Side-chain changes in a minibinder designed against FlgN

The target was the flagellar biosynthesis protein FlgN from Enterobacterales.

Target sequence: MSSAAERVKILLRDLKQDTQHYDSLRVLLLAQRDAMIECNGEKTEEIGRELLDIYQQLHSSAQRRSATLSAFKLATDATGIQSLLPRLPPPVREQADSWWRSLELRASECQQLNERNGMLLNNQVEMLDSLINNRPEDYLYQR

Starting binder sequence: MDKEIEKMLEKLDKKAKKLIKKAEKSGKEEKKLYEMALQNAIIDVLLKAGIDADKLNEVIKFIKNGDVKKAMKKIKELLK

In silico complex, binder last:
Amino acid sequence: MSSAAERVKILLRDLKQDTQHYDSLRVLLLAQRDAMIECNGEKTEEIGRELLDIYQQLHSSAQRRSATLSAFKLATDATGIQSLLPRLPPPVREQADSWWRSLELRASECQQLNERNGMLLNNQVEMLDSLINNRPEDYLYQR
Amino acid sequence: MDKEIEKMLEKLDKKAKKLIKKAEKSGKEEKKLYEMALQNAIIDVLLKAGIDADKLNEVIKFIKNGDVKKAMKKIKELLK
């Protein structure tokens, strides 16, 4: 039974799960920063793999969401979600809207946290580049 | 594809070429730093672009397997 009701039910489950996944992603991004500051490359890499596992779950959820929006003949992005929500019964609509707004906020937070981690890595790369570029052999290969 | 995302992917491509080249010339410990920096840059684009379910799945798969070059090749295909 691939009814409209069943598709909406799966969408709601996925929105709830995605909120929880972003919370875990946030925790991992903070822990990865701590590992970078401690110069613990093994832990930094391990946390990176955990981040990618959570990202895979978010990606699978986005695939199902896109298919549901397409089945309703809607855009497969935020515009499509905003078009779908008003069609839902009021208590379901309010919950879905709350989860969707929460997802957008959490995604932005994770985006910022990953950028901060990237700046730390860039500083480490620049430091390494400086050490390499001061060796005679390295003058032949531009930085 | 969104024009802003295309700009990010072009910047990523330039950064990736430099980091891959440096990693190939480096010892084991130095190589790991360059590869982590590239992984972070790819994740940054994924986070900012939002997830296009059909197009990004293989990029994530290649990164998880540590195959950064294949991940970048797939990203370049998305720019087309």
């Amino acid at each position: 039974m691939s009814s409209a009701a069943e598709r909406v039910k799966i969408l709601l489950r996925d929105l709830k799960q995605d909120t929880q996944h972003y919370d875990s992603l946030r925790v991992l991004l903070l822990a990865q920063r701590d590992a970078m500051i401690e110069c613990n490359g093994e832990k930094t890499e391990e946390i990176g793999r955990e981040l990618l596992d959570i990202y895979q779950q978010l990606h699978s959820s986005a695939q199902r969401r896109s298919a549901t929006l397409s089945a309703f003949k809607l855009a497969t992005d935020a515009t499509g979600i905003q078009s779908l929500l008003p069609r839902l019964p009021p208590p379901v609509r309010e919950q879905a809207d709350s989860w969707w707004r929460s997802l957008e906020l959490r995604a932005s937070e994770c985006q910022q946290l990953n950028e901060r981690n990237g700046m730390l890595l860039n500083n480490q790369v620049e430091m390494l580049d400086s050490l390499i570029n001061n060796r005679p052999e390295d003058y032949l290969y531009q930085r | 594809m969104d024009k802003e995302i295309e700009k990010m992917l072009e910047k990523l491509d330039k950064k990736a070429k430099k980091l891959i080249k440096k990693a190939e010339k480096s010892g084991k410990e130095e190589k790991k730093l360059y590869e982590m920096a590239l992984q972070n840059a790819i994740i940054d684009v994924l986070l900012k672009a939002g997830i296009d379910a059909d197009k990004l799945n293989e990029v994530i798969k290649f990164i998880k397997n540590g195959d950064v070059k294949k991940a970048m090749k797939k990203i370049k295909e998305l720019l087309k």

All structures were predicted, and every outcome was computed from their interfaces rather than measured.

The first candidate, L47H+N57H, scored far below the starting design, which served as the initial baseline. Leu47, on binder helix 2, had rested against target Tyr55, Gln111 and Asn114, while Asn57, on helix 3, had met target His59. The candidate could not be placed reliably, so its contacts were unknown. A polar imidazole may have been a poor substitute for leucine, but the two changes were not separated.

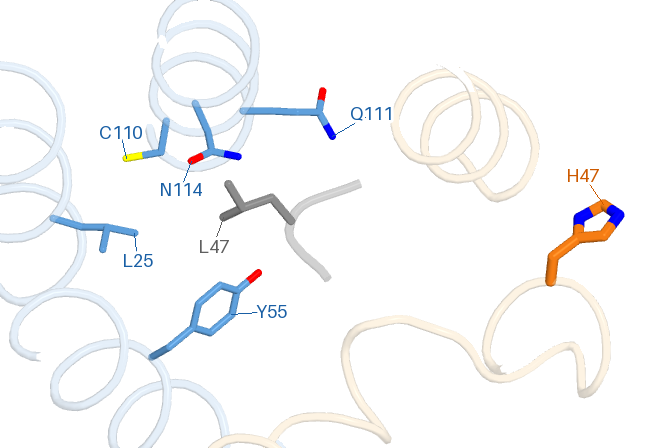
L47H laid onto the baseline pose near target Tyr55, Gln111 and Asn114, with the old side chain gray, the new one orange and target residues blue. The close-ups each come from a single predicted structure, whose polar contacts are dashed; only those that persist from model to model count as bonds in the text.

With N40D+L46A, predicted binding was much weaker. Binder Asn40, on helix 2, had formed hydrogen bonds with target Asn114 and touched Leu121, and binder Leu46 had leaned on target Tyr55. No dependable complex emerged. Aspartate adds a charge and lacks the amide's hydrogen-bond donor, while alanine offers little nonpolar surface, so either change could have been costly.

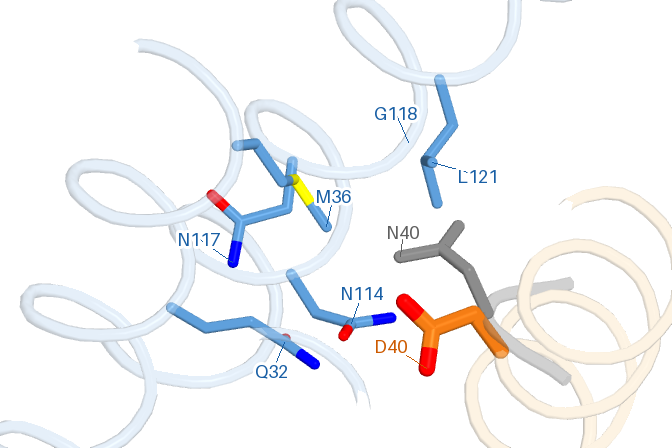
N40D superimposed on the baseline pose, beside target Gln32, Asn114 and Leu121.

Predicted affinity increased greatly with N40Y+L56F+E58Q, which became the baseline. Binder Tyr40 exchanged the asparagine's bonds to target Asn114 for one to Gln32, and lay against Gln32, Met36, Asn117, Gly118 and Leu121. On binder helix 3, Leu56 had only grazed target His59, whereas Phe56 contacted target Tyr55, Gln56 and His59. Position 58 made no lasting contact in either form. Binder Asn57 also gained a hydrogen bond to target Gln56, and binder Asp44 no longer sat near the like-charged target Glu115, although binder Leu47 and Lys48 lost some packing. Broader coverage by the two larger side chains was a plausible explanation, but neither could be credited alone.

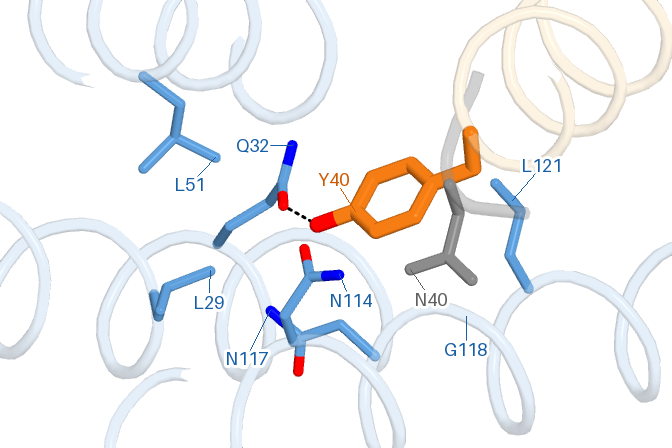
N40Y among target Gln32, Asn114, Asn117, Gly118 and Leu121.

The pair L33I+K64R was predicted to be deleterious. On binder helix 2, Leu33 had touched target Gln124, Val125 and Leu128, and isoleucine lost the contact with Val125. On helix 3, Arg64 reproduced the lysine's packing against target Leu52, salt bridge to Asp53 and hydrogen bond to Gln56. The visible loss was thus at position 33, where a side chain branching nearer the backbone may have fitted less well, though a cost from arginine could not be excluded.

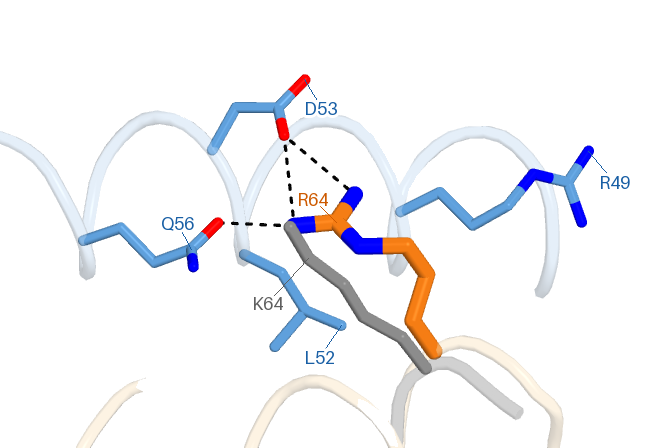
K64R beside target Arg49, Leu52, Asp53 and Gln56.

A candidate carrying E30F+A53E+F56L was far less likely to bind, by the model. In the baseline, binder Glu30 had touched target Leu128, and binder Ala53 had made a backbone hydrogen bond to target Gln63. The new arrangement was too uncertain to interpret. Restoring leucine at position 56 removed the ring that had covered target Tyr55, Gln56 and His59, a possible cause that was confounded by the other changes.

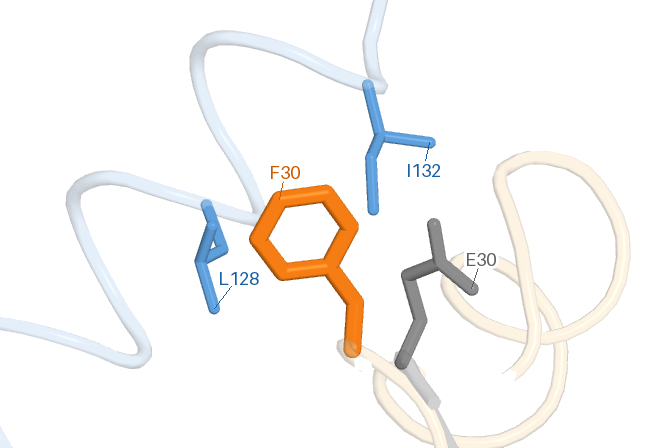
E30F with target Leu128 and Ile132.

Predicted affinity decreased sharply for E30Q+M36F+I63V. Binder Gln30 still touched target Leu128, and binder Val63, on helix 3, still met target Leu52. On helix 2, Met36 had reached target Thr44, Glu45 and Leu121, and phenylalanine lost only Glu45. A rigid ring in place of flexible methionine, or the shorter valine, may have packed less closely, but the contacts did not explain so large an effect.

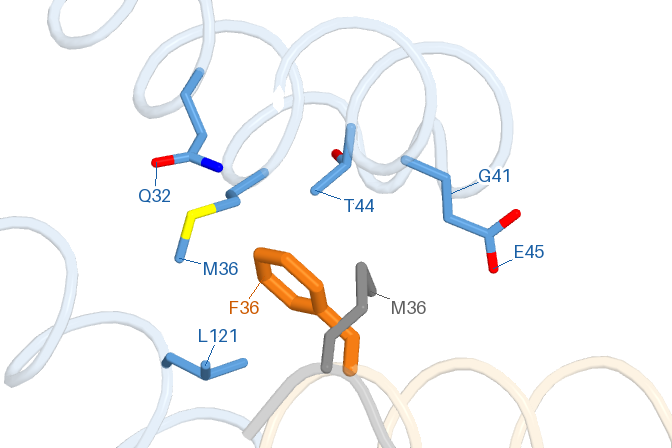
M36F near target Thr44, Glu45 and Leu121.

The combination L33D+Y40E scored far below the baseline. It yielded no trustworthy binding geometry. Both changes put carboxylates where the binder had covered largely nonpolar target side chains: Val125 and Leu128 at position 33, and Met36 and Leu121 at position 40. Removing water from a charge without supplying a counter-charge is expensive, which probably contributed.

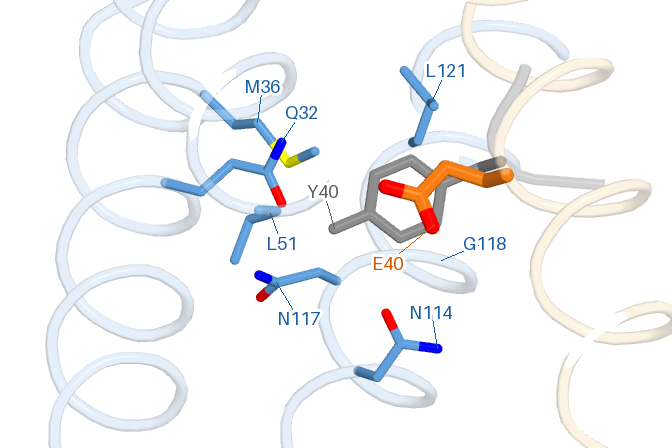
Y40E amid target Gln32, Met36, Asn117 and Leu121.

For Y40W+I60Y, predicted binding was again much weaker. Binder Trp40 kept target Met36, Gly118 and Leu121 and added Asn114, but lost Gln32 and Asn117. Binder Ile60, on helix 3, had rested on target Leu52 and Gln56, whereas Tyr60 met Glu45 instead. Although binder Tyr34 and Met36 gained contacts, binder Lys64 lost its packing, salt bridge and hydrogen bond. The pattern suggested that extra bulk at one or both sites had displaced helix 3.

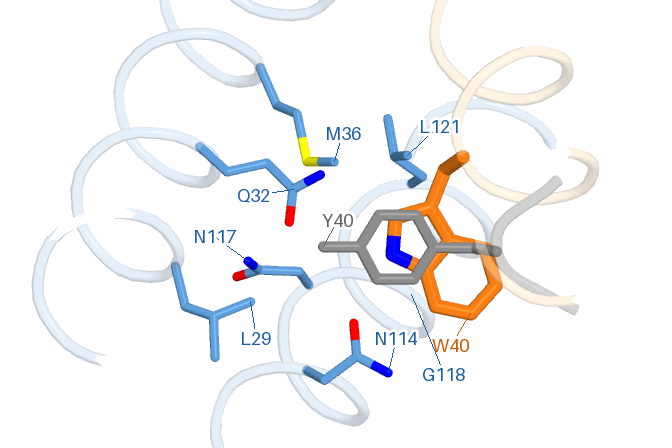
Y40W surrounded by target Gln32, Met36, Asn114, Gly118 and Leu121.

Together, M36L+A37Q+Y40N were predicted to be strongly deleterious. Binder Leu36 retained target Leu121 but lost Thr44 and Glu45, and binder Asn40 merely brushed Leu121 where tyrosine had covered a broad patch. Binder Gln37 kept the alanine's contact with Leu121 and added target Val125 and a hydrogen bond to Asn122. However, binder Lys15 lost its own bond to Asn122, and binder Leu33 lost target Gln124 and Val125. The new contacts apparently could not offset thinner packing along helix 2.

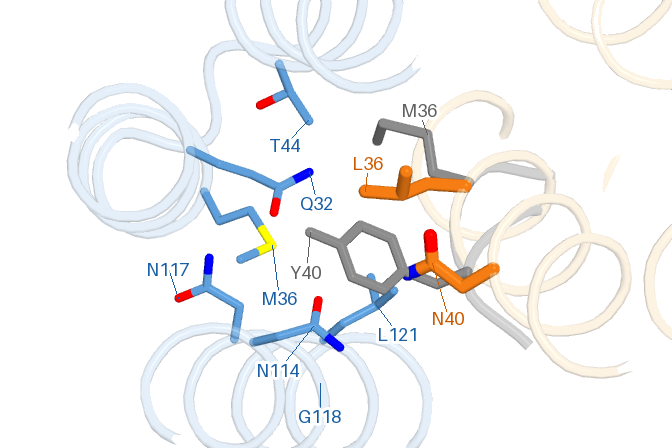
Y40N and M36L with target Gln32, Met36, Thr44 and Leu121.

The model rated Y40F+F56S much less likely to bind. It gave no reliable placement from which to read contacts. At binder position 40, phenylalanine kept the ring and lacked only the hydroxyl available to bond with target Gln32. Serine at position 56 removed the whole ring that had lain against target Tyr55, Gln56 and His59. The latter was the more drastic change and the likelier cause, although it was not isolated.

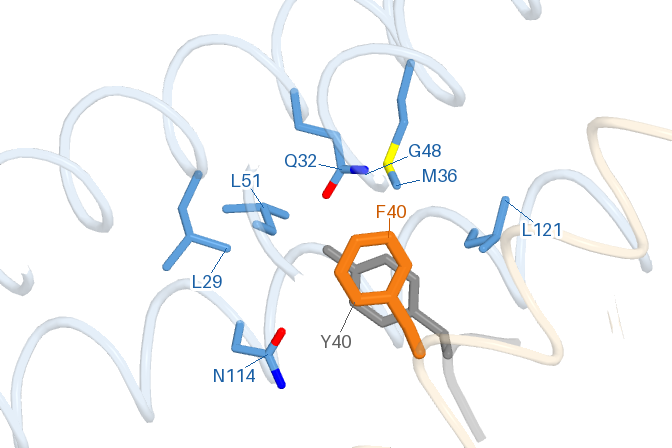
Y40F overlaid on the baseline pose, near target Gln32, Met36, Asn114 and Leu121.

A large decrease in predicted affinity followed D52F+K64Q. Asp52, in the binder loop between helices 2 and 3, had only skimmed target His59 and Gln63, whereas binder Lys64 had engaged target Leu52, Asp53 and Gln56. The candidate's position on the target was unresolved. Uncharged glutamine could not have preserved the salt bridge to Asp53, and phenylalanine may also have disturbed the loop.

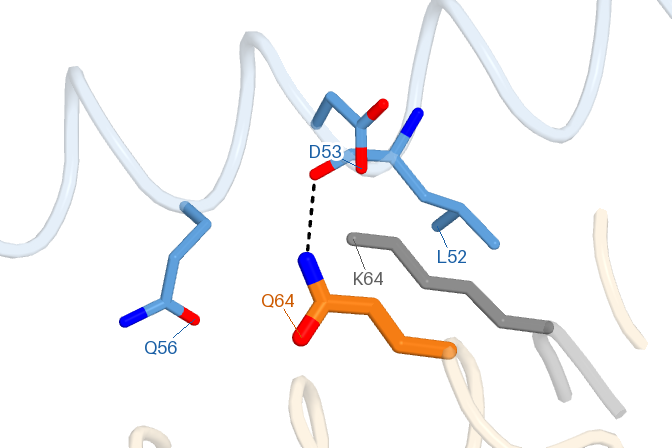
K64Q next to target Leu52, Asp53 and Gln56.

The candidate I51K+N57L+K64A also scored far below the baseline. Binder Ile51, in the loop, had made a backbone hydrogen bond to target His59, and binder Asn57 and Lys64 had both bonded to target Gln56. No credible complex was obtained. Leucine and alanine side chains can form neither hydrogen bonds nor salt bridges, so the loss of polar partners for target Asp53 and Gln56 was a reasonable suspect, alongside the new charge in the loop.

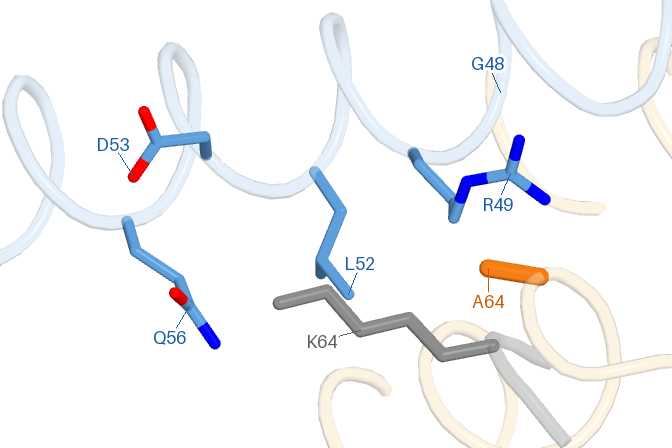
K64A with target Arg49, Leu52, Asp53 and Gln56.

Predicted binding was stronger with A53E+K61E, and both helix 3 changes were carried forward. Binder Ala53 had offered a backbone hydrogen bond to target Gln63, whereas Glu53 lay against target Ser60 and hydrogen-bonded to it. Binder Lys61 had lacked a consistent partner, and Glu61 made only glancing contact with target Gln56. A carboxylate readily accepts a bond from a serine hydroxyl, which may explain the gain, though the shift in charge could also have mattered. In hindsight, A53E was unlikely to have been solely responsible for the result of E30F+A53E+F56L.

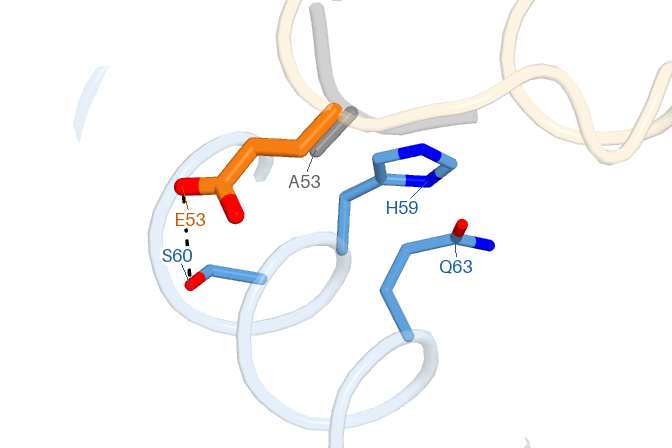
A53E beside target His59, Ser60 and Gln63.

The changes K32R+G50N were predicted to be beneficial and joined the baseline. Lys32, on binder helix 2, had by then been only marginally in touch with target Glu42 and Glu45. Arg32 settled against target Gly41, Glu42 and Glu45 and formed a salt bridge with Glu45. In the loop, Gly50 had grazed target Gln63, and Asn50 remained peripheral to His59 and Gln63. The longer reach and broad guanidinium group of arginine probably suited this acidic patch, although an effect of the loop remained possible.

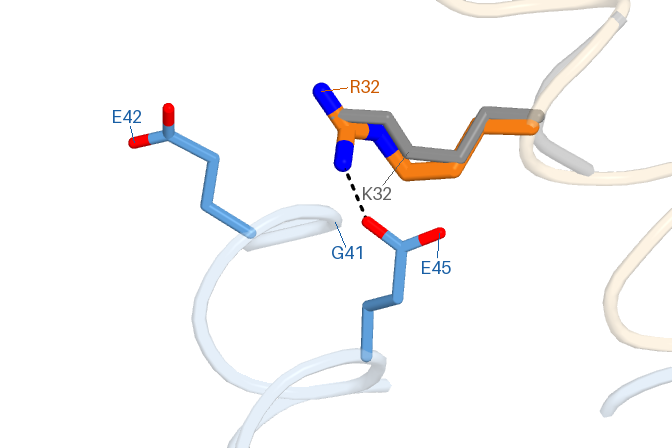
K32R facing target Gly41, Glu42 and Glu45.

The set E30Q+I51L+N57D was predicted to be neutral and was not retained. Each new binder residue did what its predecessor had done: Gln30 touched target Leu128, Leu51 made the backbone hydrogen bond to target His59, and Asp57 bonded to target Gln56. These roles appeared to tolerate similar side chains. The result also pointed toward M36F or I63V as the source of the earlier loss with E30Q+M36F+I63V.

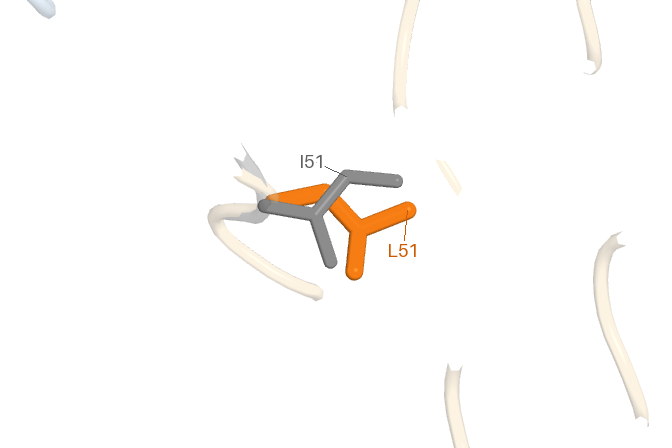
I51L, with no target residue near enough to be drawn.

Predicted affinity was essentially unchanged by Y40L+I43V, and the baseline stood. Binder Tyr40 had at this stage bonded to target Gln32 and Asn114 and covered Asn114, Asn117, Gly118 and Leu121; leucine kept only Asn117 and Leu121. Further along helix 2, Val43 retained target Tyr55 but lost the isoleucine's contact with Leu52. The reduced contacts did not account for the even outcome, which suggested that nonpolar packing near Leu121 mattered more at position 40 than aromaticity or hydrogen bonding.

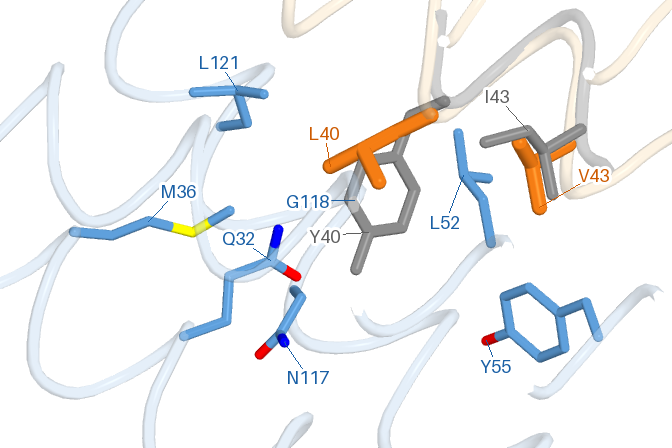
Y40L and I43V among target Leu52, Tyr55, Asn117 and Leu121.

With A37S+L47Y+I60H, the design was far less likely to bind, by the model. Binder Ser37 contacted target Leu121 and bonded to Asn122, where alanine had made only faint contacts. Binder His60 kept the isoleucine's packing against target Leu52 and Gln56 and added a bond to the Leu52 backbone. Binder Tyr47, however, lost the leucine's hold on target Tyr55 and scarcely reached Tyr22. Binder Phe56 also lost Tyr55, Tyr40 its packing against target Asn114, and Lys64 its bond to target Gln56. Disrupted packing around Tyr55 may have outweighed the added hydrogen bonds, though no single change could be blamed.

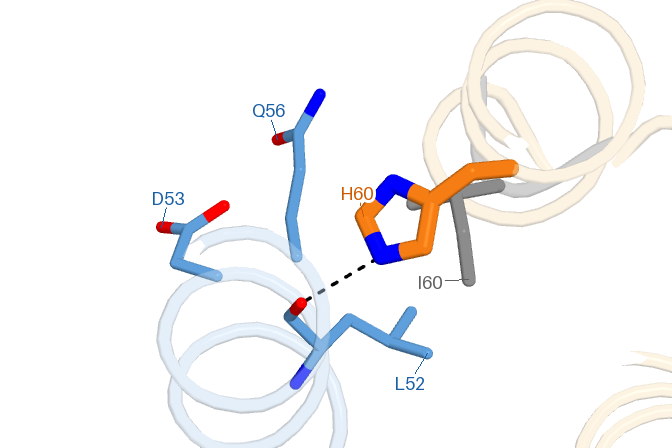
I60H near target Leu52, Asp53 and Gln56.

The best design overall was the baseline established by K32R+G50N. It carried K32R+N40Y+G50N+A53E+L56F+E58Q+K61E, scored far above the starting design and had a confidently predicted interface.

Final binder sequence: MDKEIEKMLEKLDKKAKKLIKKAEKSGKEEKRLYEMALQYAIIDVLLKANIDEDKFNQVIEFIKNGDVKKAMKKIKELLK

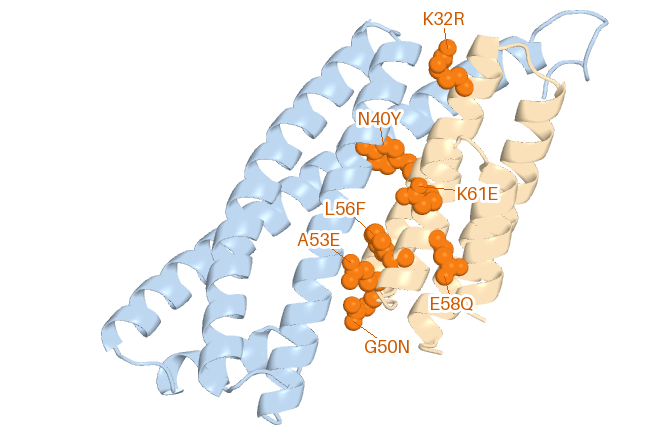
The whole final complex, with the target pale blue, the binder pale orange and side chains that differ from the start as orange spheres.

Overall, the predictions favored close nonpolar packing along binder helices 2 and 3. On helix 2, this meant Leu33 and Tyr34 against target Val125 and Leu128, with Met36 and either tyrosine or leucine at position 40 against target Leu121. Binder Leu47 and the aromatic Phe56 covered target Tyr55, while aliphatic residues at binder positions 43, 60 and 63 met target Leu52. Around this core, the favored design paired binder Arg32, Lys64 and Lys22 with target Glu45, Asp53 and Asp129, respectively. Binder Glu53, Asn57 and Lys15 likewise supplied hydrogen bonds to target Ser60, Gln56 and Asn122, although Lys15, Lys22 and Tyr34 were never varied.

The predictions disfavored candidates with acidic residues at binder positions 33 or 40, smaller side chains at 56, rings at 36, 47 or 60, or no positive charge at 64. Because changes always came in groups, these preferences remained inferences. Conservative changes at positions 30, 43, 51 and 57 were tolerated, whereas extra hydrogen bonds did not rescue predicted binding when the surrounding packing was lost.